Editing a nanobody against a YceI-like protein from Actinomycetes

The site on this YceI-like domain-containing protein mixed strands with loops, and nonpolar side chains with charged groups and bare glycine backbone. The chemical problem was to cover such a surface closely without burying polar atoms that had no hydrogen-bond partner. No experimental measurements were involved: all structures and binding effects were computational predictions.

Target sequence: MNVDGTWQLTMLTGGGEETVELVLRSAGETLNGTFDGRPISEGELRGAEVTFTASITSPLKAKIKCAAALDGDAMRGEAKAIFLTVPFTATRMPTPGNPS

Starting nanobody: QVQLQESGGGLVQAGGSLRLSCAASGTIFAFAKPGWYRQAPGKERELVASIDFGGNTNYADSVKGRFTISRDNAKNTVYLQMNSLKPEDTAVYYCAVIGYGLLNPDARKEYWGQGTQVTVSS

This is the structural model for those sequences.
């Protein structure tokens, strides 16, 4: 499974759909990268299962635990906080210069 | 993607009680603020009661001490217990959720139910 790259992640939030950039880079089973420009933590890739923790700072500081299933250039998953589960999808963005 | 369904309205005599229920389907976010609003004929829609993320409640002065808002997060349901009803409480009651974004602090959306009629006879 190739998880590496830049993803357009869309969450269904209370304010409607919100879209952010997710950058993922694997090293073995470890995932590093950024969520909306902020570093992720606890990133793991196990088969097609992608998990990581992202931080949000507005309007409240919180950590959200994200879990998704990778399927080619798409992911589907959920972000979880203390009492809320937020579904999301992500689609791989084209690489600049769009290799063919 | 949030859908709200009210129930529990009807006709009741003054001094009586009703319990309104609002079942929500879809995603309810941490910053959602469920509440009850009402609109009597010829009047503007007004907030009756709301409950925020921390469990803090707000009530219109006209209903304080008589109405109680509560929520059951396991059932994704919000309730309004209405006691000591008066003819002035006659209105269509709406369940609403005001949702806020997690990533964009300006993102805000109102989700409304269809309304349920409450009629209080003297």
């Amino acid at each position: 499974m190739n998880v590496d790259g830049t993803w357009q992640l869309t969450m269904l939030t209370g304010g409607g759909e919100e879209t952010v950039e997710l950058v993922l880079r694997s090293a073995g089973e470890t995932l590093n990268g950024t969520f909306d420009g902020r570093p992720i933590s606890e990133g793991e890739l196990r088969g097609a299962e992608v998990t990581f923790t992202a931080s949000i700072t507005s309007p409240l500081k919180a950590k959200i635990k994200c879990a998704a299933a990778l399927d080619g250039d798409a992911m589907r998953g959920e972000a979880k906080a203390i009492f809320l589960t937020v579904p999301f999808t992500a689609t791989r963005m084209p690489t600049p210069g769009n290799p063919s | 993607q949030v859908q709200l369904q009210e129930s529990g309205g009807g006709l009741v005599q003054a001094g009586g009680s009703l319990r309104l229920s609002c079942a929500a389907s879809g995603t309810i976010f941490a910053f959602a603020k469920p509440g009850w609003y009402r609109q009597a004929p010829g009047k503007e829609r007004e907030l009756v009661a709301s409950i925020d993320f921390g469990g803090n409640t707000n009530y219109a002065d006209s209903v304080k001490g008589r109405f109680t808002i509560s929520r059951d997060n396991a059932k994704n349901t919000v309730y309004l217990q209405m006691n000591s009803l008066k003819p002035e409480d006659t209105a269509v009651y709406y369940c609403a959720v005001i949702g806020y974004g997690l990533l964009n602090p300006d993102a805000r959306k109102e989700y409304w139910g269809q309304g349920t009629q409450v009629t209080v006879s003297s």

Residues were numbered sequentially along each chain, without an antibody numbering scheme. Those labelled "target" belong to the YceI-like protein, and all others to the binder. Each mutant was made from, and compared with, the parent sequence, meaning the best design up to that point.

Mutant 1. p.Phe29Leu + p.Tyr111Val. Phe29 in CDR1 had no stable target contact, while Tyr111 in CDR3 hydrogen-bonded to the backbone of target Gly14. With these edits, the predicted association seemed to deteriorate, and the parent sequence stayed. No reliable pose emerged. Valine cannot replace the tyrosine hydroxyl, but Phe29 may also have supported its own loop.

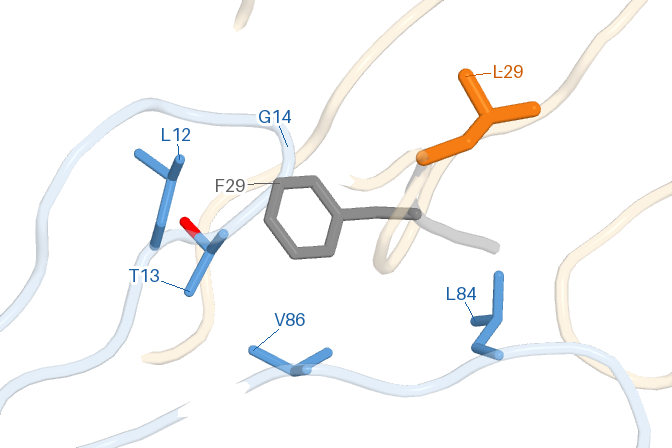
Close-up of p.Phe29Leu near target Thr13, Gly14 and Leu84, with the old side chain gray, the new one orange and target residues blue. Dashes in these pictures mark polar contacts in a single prediction; the text counts only contacts that most of the models share.

Mutant 2. p.Ala107Val. Ala107 in CDR3 rested against target Gly15. Next to the parent sequence, this variant was predicted to bind worse and was dropped. Its position on the target was uncertain. A branched side chain may have been hard to accommodate with the surrounding loop as it then stood.

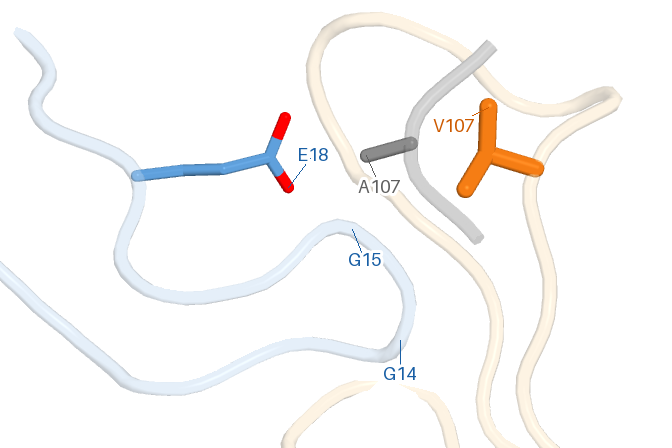
Close-up of p.Ala107Val with target Gly14, Gly15 and Glu18.

Mutant 3. p.Ile28Trp. Ile28 in CDR1 only grazed target Leu84. In the presence of this edit, modelled binding appeared enhanced, and the mutant became the parent sequence. Trp28 lay against target Thr13 and Gly14 and hydrogen-bonded to the Thr13 backbone, while Leu102 gained contact with target Leu84. The indole probably suited this spot by offering both a broad face and an NH donor.

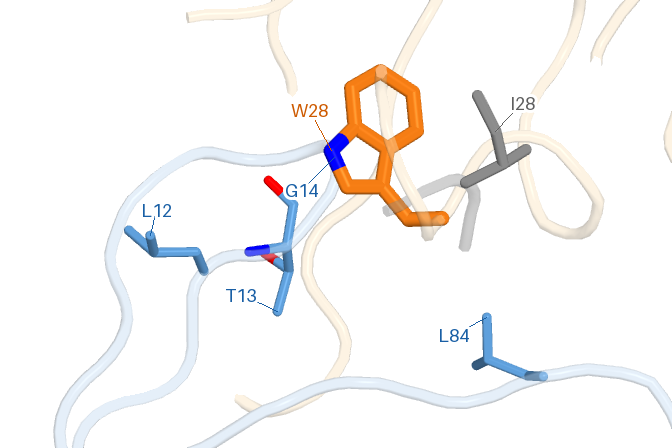
Close-up of p.Ile28Trp with target Thr13, Gly14 and Leu84.

Mutant 4. p.Gly99Glu + p.Leu103Ile. In CDR3, Gly99 brushed target Gly14 and Gly15. Leu103 packed against target Met11, Glu18, Val20 and Phe35, and its backbone hydrogen-bonded to Glu18. Versus the parent sequence, this variant was predicted to be much the weaker binder and was discarded. It had no dependable pose. A charge in tight quarters, or altered branching on a nonpolar patch, could each have been responsible.

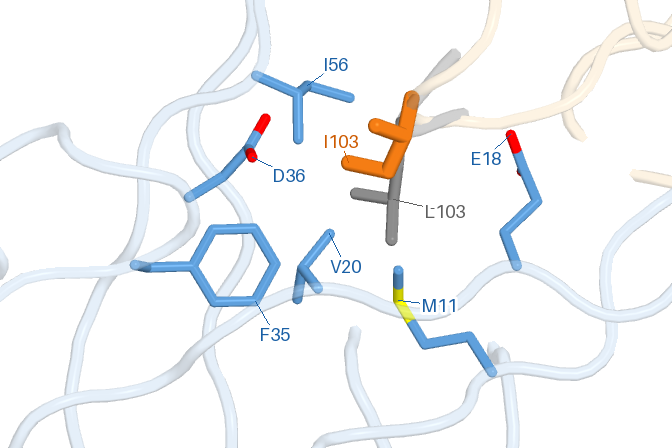
Close-up of p.Leu103Ile with target Met11, Glu18, Val20 and Phe35.

Mutant 5. p.Phe31Ser + p.Asn104Gly. Phe31 in CDR1 touched target Ser58, Pro59, Leu60, Phe83 and Leu84, and the Asn104 backbone in CDR3 hydrogen-bonded to target Glu18. Predicted binding moved sharply downward, so neither edit was kept. The complex could not be modelled with confidence. Serine would leave nonpolar surface uncovered, and glycine may have loosened CDR3.

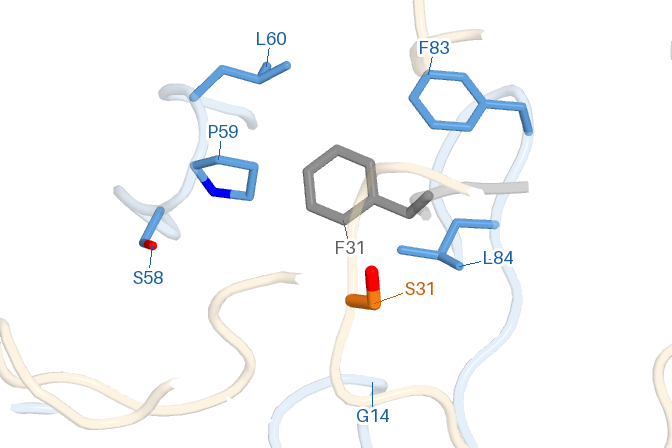
Close-up of p.Phe31Ser, laid onto the parent's pose, with target Pro59, Leu60, Phe83 and Leu84.

Mutant 6. p.Leu102His. Leu102 in CDR3 sat among target Thr13, Ile56, Leu84 and Val86, with its backbone bonded to target Glu18. With this edit, the computed association seemed to deteriorate severely, and the parent sequence was retained. No trustworthy pose was found. A flat, polar imidazole was probably a poor match for these largely aliphatic surroundings.

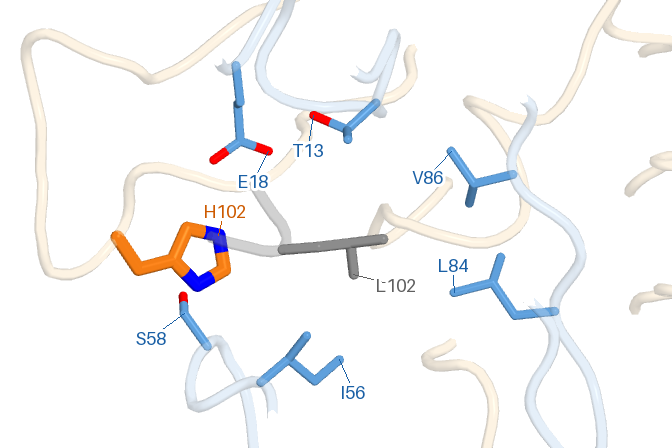
Close-up of p.Leu102His, laid onto the parent's pose, with target Thr13, Ile56, Leu84 and Val86.

Mutant 7. p.Leu102Ile + p.Ala107Val. Leu102 occupied that same nonpolar patch, and Ala107 touched target Gly15. Next to the parent sequence, this variant was predicted to bind better, and both edits were carried forward. Ile102 packed against target Met11, Thr13 and Ile56, kept the Glu18 bond and added a backbone-to-backbone hydrogen bond with target Ser58. Val107 touched target Gly15 and Glu18, while Leu103 lost target Met11. Since Val107 had fared worse in mutant 2, its effect probably depended on context, with Ile102 or Trp28 perhaps reseating the loop.

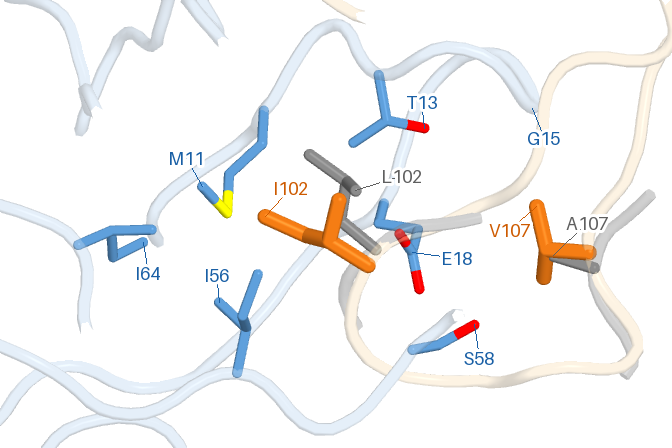
Close-up of p.Leu102Ile + p.Ala107Val with target Met11, Gly15, Glu18, Ile56 and Ser58.

Mutant 8. p.Trp28Val + p.Arg108Lys. Trp28 covered target Thr13 and Gly14, whereas Arg108 in CDR3 scarcely reached target Gly15. In the presence of these edits, predicted binding appeared greatly diminished, and they were set aside. The pose was unresolved. Loss of the indole was the likelier cause, in keeping with mutant 3, although it was not tested separately here.

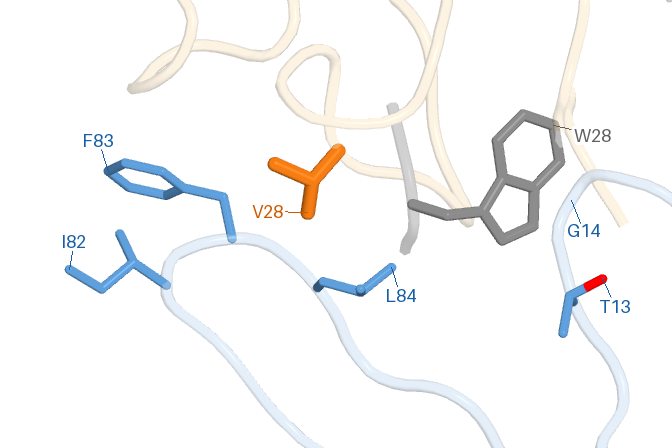
Close-up of p.Trp28Val with target Thr13, Gly14 and Leu84.

Mutant 9. p.Lys33Ile + p.Arg108Glu. Lys33 in CDR1 made no persistent target contact, and Arg108 skimmed target Gly15. Versus the parent sequence, this variant was expected to be a far weaker binder and was not kept. No convincing pose remained. The old contacts did not explain this, though removing positive charge and adding negative charge might be unfavorable at a site containing acidic residues.

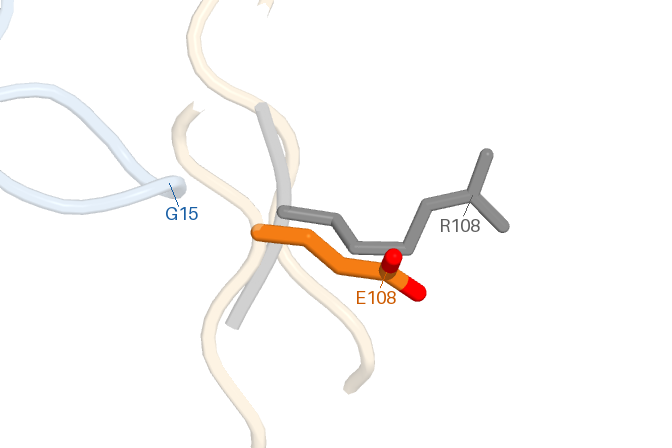
Close-up of p.Arg108Glu, laid onto the parent's pose, with target Gly15.

Mutant 10. p.Phe53Ile + p.Val107Ser. Phe53 in CDR2 lay on target Pro59 and Leu60, and Val107 on target Gly15 and Glu18. The direction of predicted binding was downward, leaving the parent sequence in place. Ile53 reached only Pro59, and Ser107 traded packing for a hydrogen bond to the Gly15 backbone. Thr27 lost its backbone bond with target Thr85, and Ala30 lost target Phe83. The new polar contact apparently did not make up for these losses.

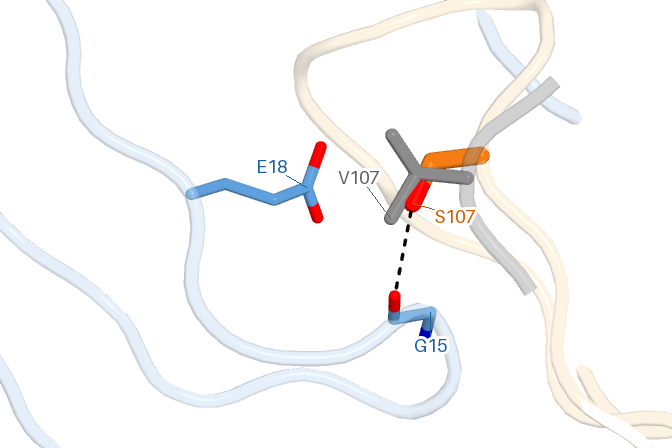
Close-up of p.Val107Ser with target Gly15 and Glu18.

Mutant 11. p.Phe53Ile + p.Tyr100Asp. Phe53 covered target Pro59 and Leu60, while Tyr100 in CDR3 formed backbone-to-backbone hydrogen bonds with target Gly14 and Gly15. With these edits, the modelled association seemed to deteriorate markedly, and the mutant was dropped. It could not be placed reliably. Ile53 had still allowed a pose in mutant 10, which cast suspicion on the aspartate without isolating it.

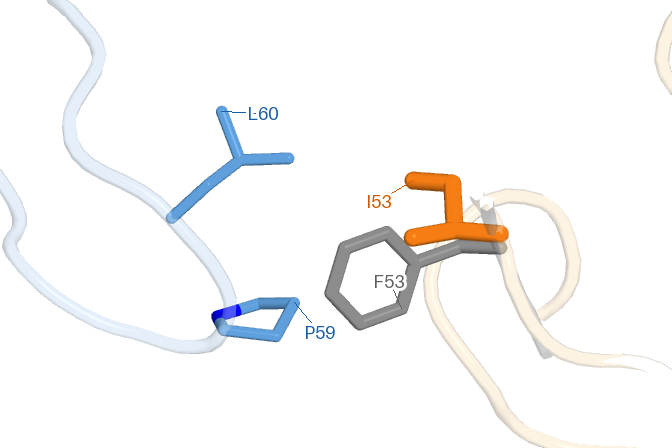
Close-up of p.Phe53Ile, laid onto the parent's pose, with target Pro59 and Leu60.

Mutant 12. p.Phe31Trp + p.Arg108Lys. Phe31 contacted target Pro59, Leu60 and Leu84, and Arg108 was at the edge of target Gly15. Next to the parent sequence, this variant was computed to bind better and replaced it. Trp31 kept the phenylalanine's partners, added target Ile56 and Ala62, and hydrogen-bonded to the backbone of target Ile82. Lys108 remained marginal. Fuller coverage by the larger ring was a plausible explanation, although the edits were not separated.

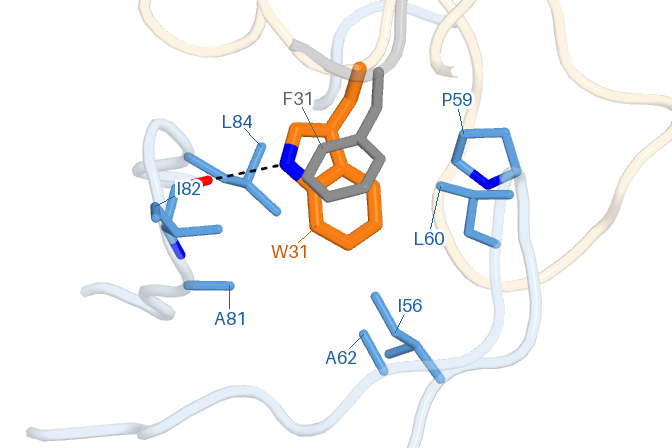
Close-up of p.Phe31Trp with target Ile56, Pro59, Leu60, Ala62, Ile82 and Leu84.

Mutant 13. p.Phe53Leu + p.Gly99Ala. Phe53 rested on target Pro59 and Leu60, and Gly99 hardly met target Gly14 and Gly15. In the presence of these edits, predicted binding appeared enhanced, and both entered the parent sequence. Leu53 held Pro59 and Leu60, unlike Ile53 earlier, and Ala99 packed against Gly14. Trp31 gained packing and a hydrogen bond at the target Ser58 backbone, and Val107 reached target Gly16. Gly101 lost its bond to Ser58, and Leu103 its packing on target Glu18. The added methyl may have filled a small gap, or leucine may have let neighbors settle closer.

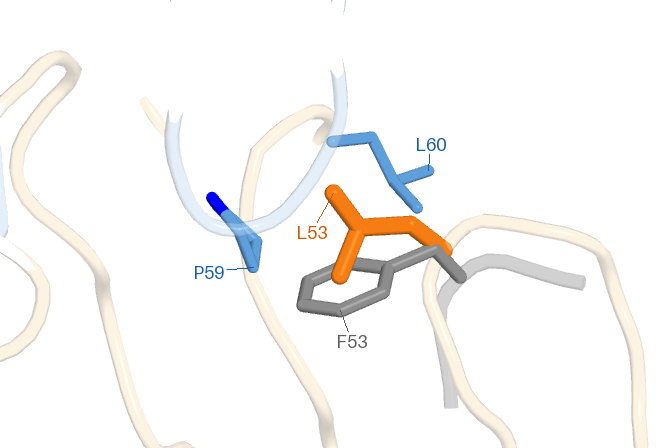
Close-up of p.Phe53Leu with target Pro59 and Leu60.

Mutant 14. p.Ile102Leu + p.Leu103Gly. Ile102 packed against target Met11, Thr13 and Ile56, and Leu103 against target Val20, Phe35 and Asp36. Both backbones bonded to target Glu18 and Thr57, and that of Ile102 also to Ser58. Versus the parent sequence, this variant was predicted to be a much weaker binder and was discarded. Leu102 retained only Met11, Ile56 and Glu18, and Gly103 had just a backbone bond with Ser58. Thr27 lost its backbone pairing with target Thr85, and Trp31 lost Ser58. Leu102 had served in earlier parents, so the missing side chain at 103 was the stronger suspect.

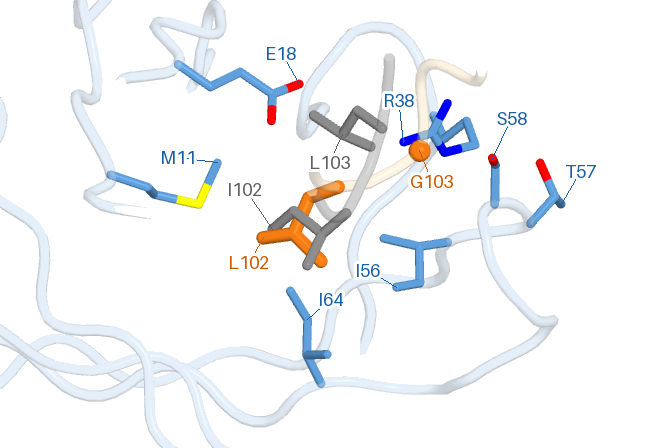
Close-up of p.Ile102Leu + p.Leu103Gly with target Met11, Glu18, Ile56, Thr57 and Ser58.

Mutant 15. p.Ala99Ser. Ala99 sat against target Gly14. Predicted binding went steeply downward, and alanine was retained. Ser99 still touched Gly14, and Trp28 gained target Leu84, but Thr27 lost its backbone bond with target Thr85. These modest shifts hardly explained so large a drop, though a hydroxyl buried without a partner might have.

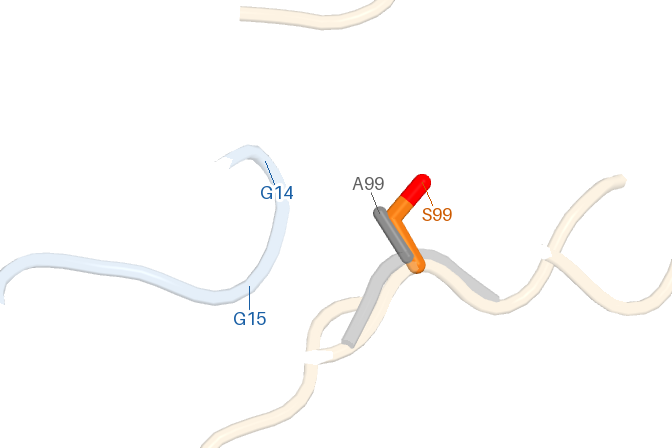
Close-up of p.Ala99Ser with target Gly14 and Gly15.

Mutant 16. p.Tyr100Met + p.Lys108Gln. By now Tyr100 packed against target Pro59, and both it and Lys108 made backbone-to-backbone bonds with target Gly15. With these edits, the predicted association seemed to deteriorate greatly, so the parent sequence stood. Gln108 kept its bond, but Met100 only brushed target Thr13, Gly14 and Gly15. Leu103 regained packing on target Glu18, while Trp31 lost target Ser58 and Ile102 lost target Thr57. The tyrosine ring may have been bracing the loop.

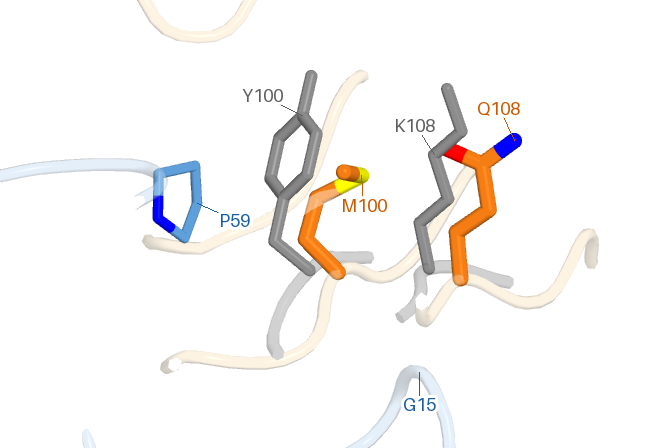
Close-up of p.Tyr100Met + p.Lys108Gln with target Gly15 and Pro59.

Mutant 17. p.Tyr100Arg. Tyr100 linked target Gly15, through its backbone, with target Pro59. Next to the parent sequence, this variant was predicted to bind far worse and was not kept. Arg100 made only glancing contact with target Thr13, Gly15 and Pro59. Trp28 gained target Thr13 and Val86, but hydrogen bonds from Thr27, Trp31 and Ile102 to target Thr85, Ser58 and Thr57, respectively, disappeared. This single edit suggested that a flexible, charged chain could not stand in for a ring lying against proline.

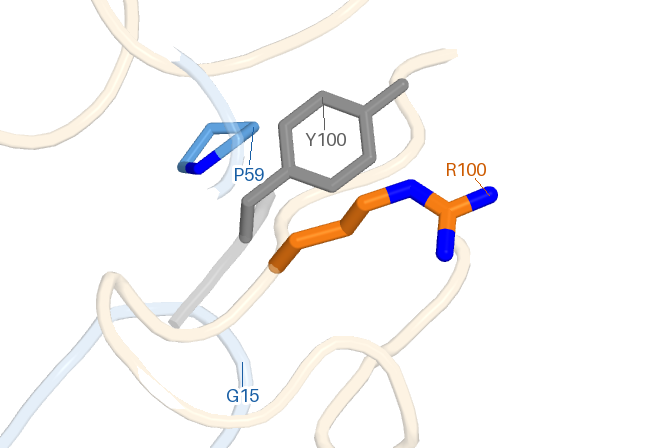
Close-up of p.Tyr100Arg with target Gly15 and Pro59.

Mutant 18. p.Thr27Glu + p.Tyr100Ser. Thr27 in CDR1 packed against target Thr85 and bonded to its backbone through both main chain and side chain. Tyr100 contacted target Gly15 and Pro59. In the presence of these edits, computed binding appeared strongly diminished, and they were dropped. No credible pose resulted. Glutamate lacks threonine's hydroxyl and serine lacks tyrosine's ring, so either could have contributed.

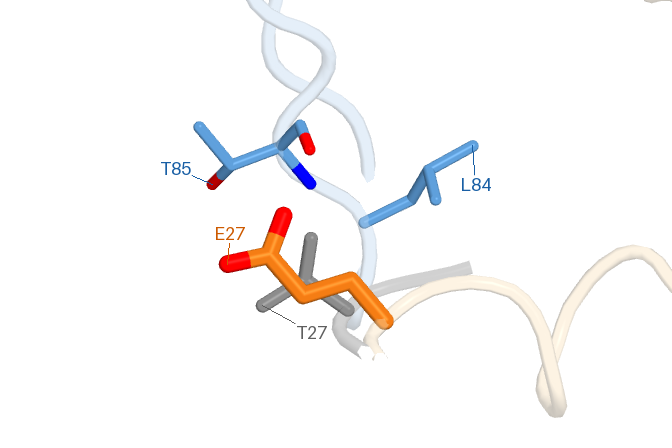
Close-up of p.Thr27Glu with target Leu84 and Thr85.

The best design overall was mutant 13, carrying p.Ile28Trp + p.Phe31Trp + p.Phe53Leu + p.Gly99Ala + p.Leu102Ile + p.Ala107Val + p.Arg108Lys. It was predicted to bind far better than the starting nanobody, with a confidently modelled interface.

Final sequence: QVQLQESGGGLVQAGGSLRLSCAASGTWFAWAKPGWYRQAPGKERELVASIDLGGNTNYADSVKGRFTISRDNAKNTVYLQMNSLKPEDTAVYYCAVIAYGILNPDVKKEYWGQGTQVTVSS

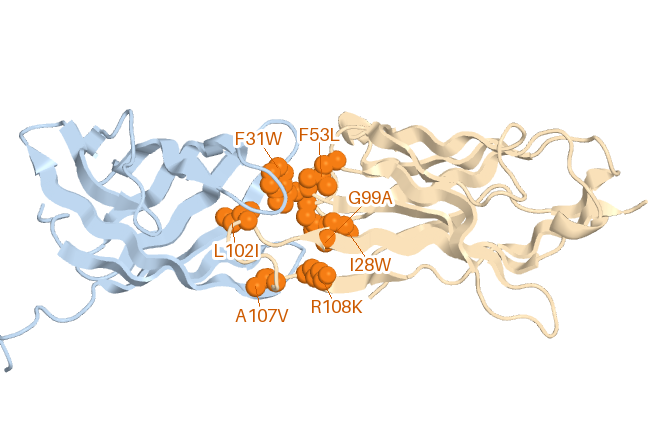
The whole final complex, with the target pale blue, the binder pale orange and side chains that differ from the start as orange spheres.

For this target, the predictions favored close nonpolar packing combined with hydrogen bonds to the backbone. In CDR3, they favored aliphatic side chains at 102 and 103, with isoleucine against target Met11, Thr13 and Ile56 and leucine against target Val20 and Phe35, while the backbone of residues 102 to 104 engaged target Glu18. The target's Gly14 to Gly16 stretch was best covered by Trp28, a small nonpolar Ala99 and, in the later context, Val107, with hydrogen bonds from Tyr100, Lys108 and Tyr111. Around target Pro59 and Leu60, the preferred designs had a large aromatic at 31, leucine at 53 and tyrosine at 100. Thr27 paired with target Thr85, and Ala30 and framework residues Asn73 and Ala74 rested on target Phe83.

Single edits argued against serine at 99, histidine at 102 and arginine at 100. Less directly, combined edits argued against shrinking the side chains at 28, 31 or 103 and against introducing acidic residues at 27, 99, 100 or 108. Added polarity was consistently disfavored where the models called for snug nonpolar contact.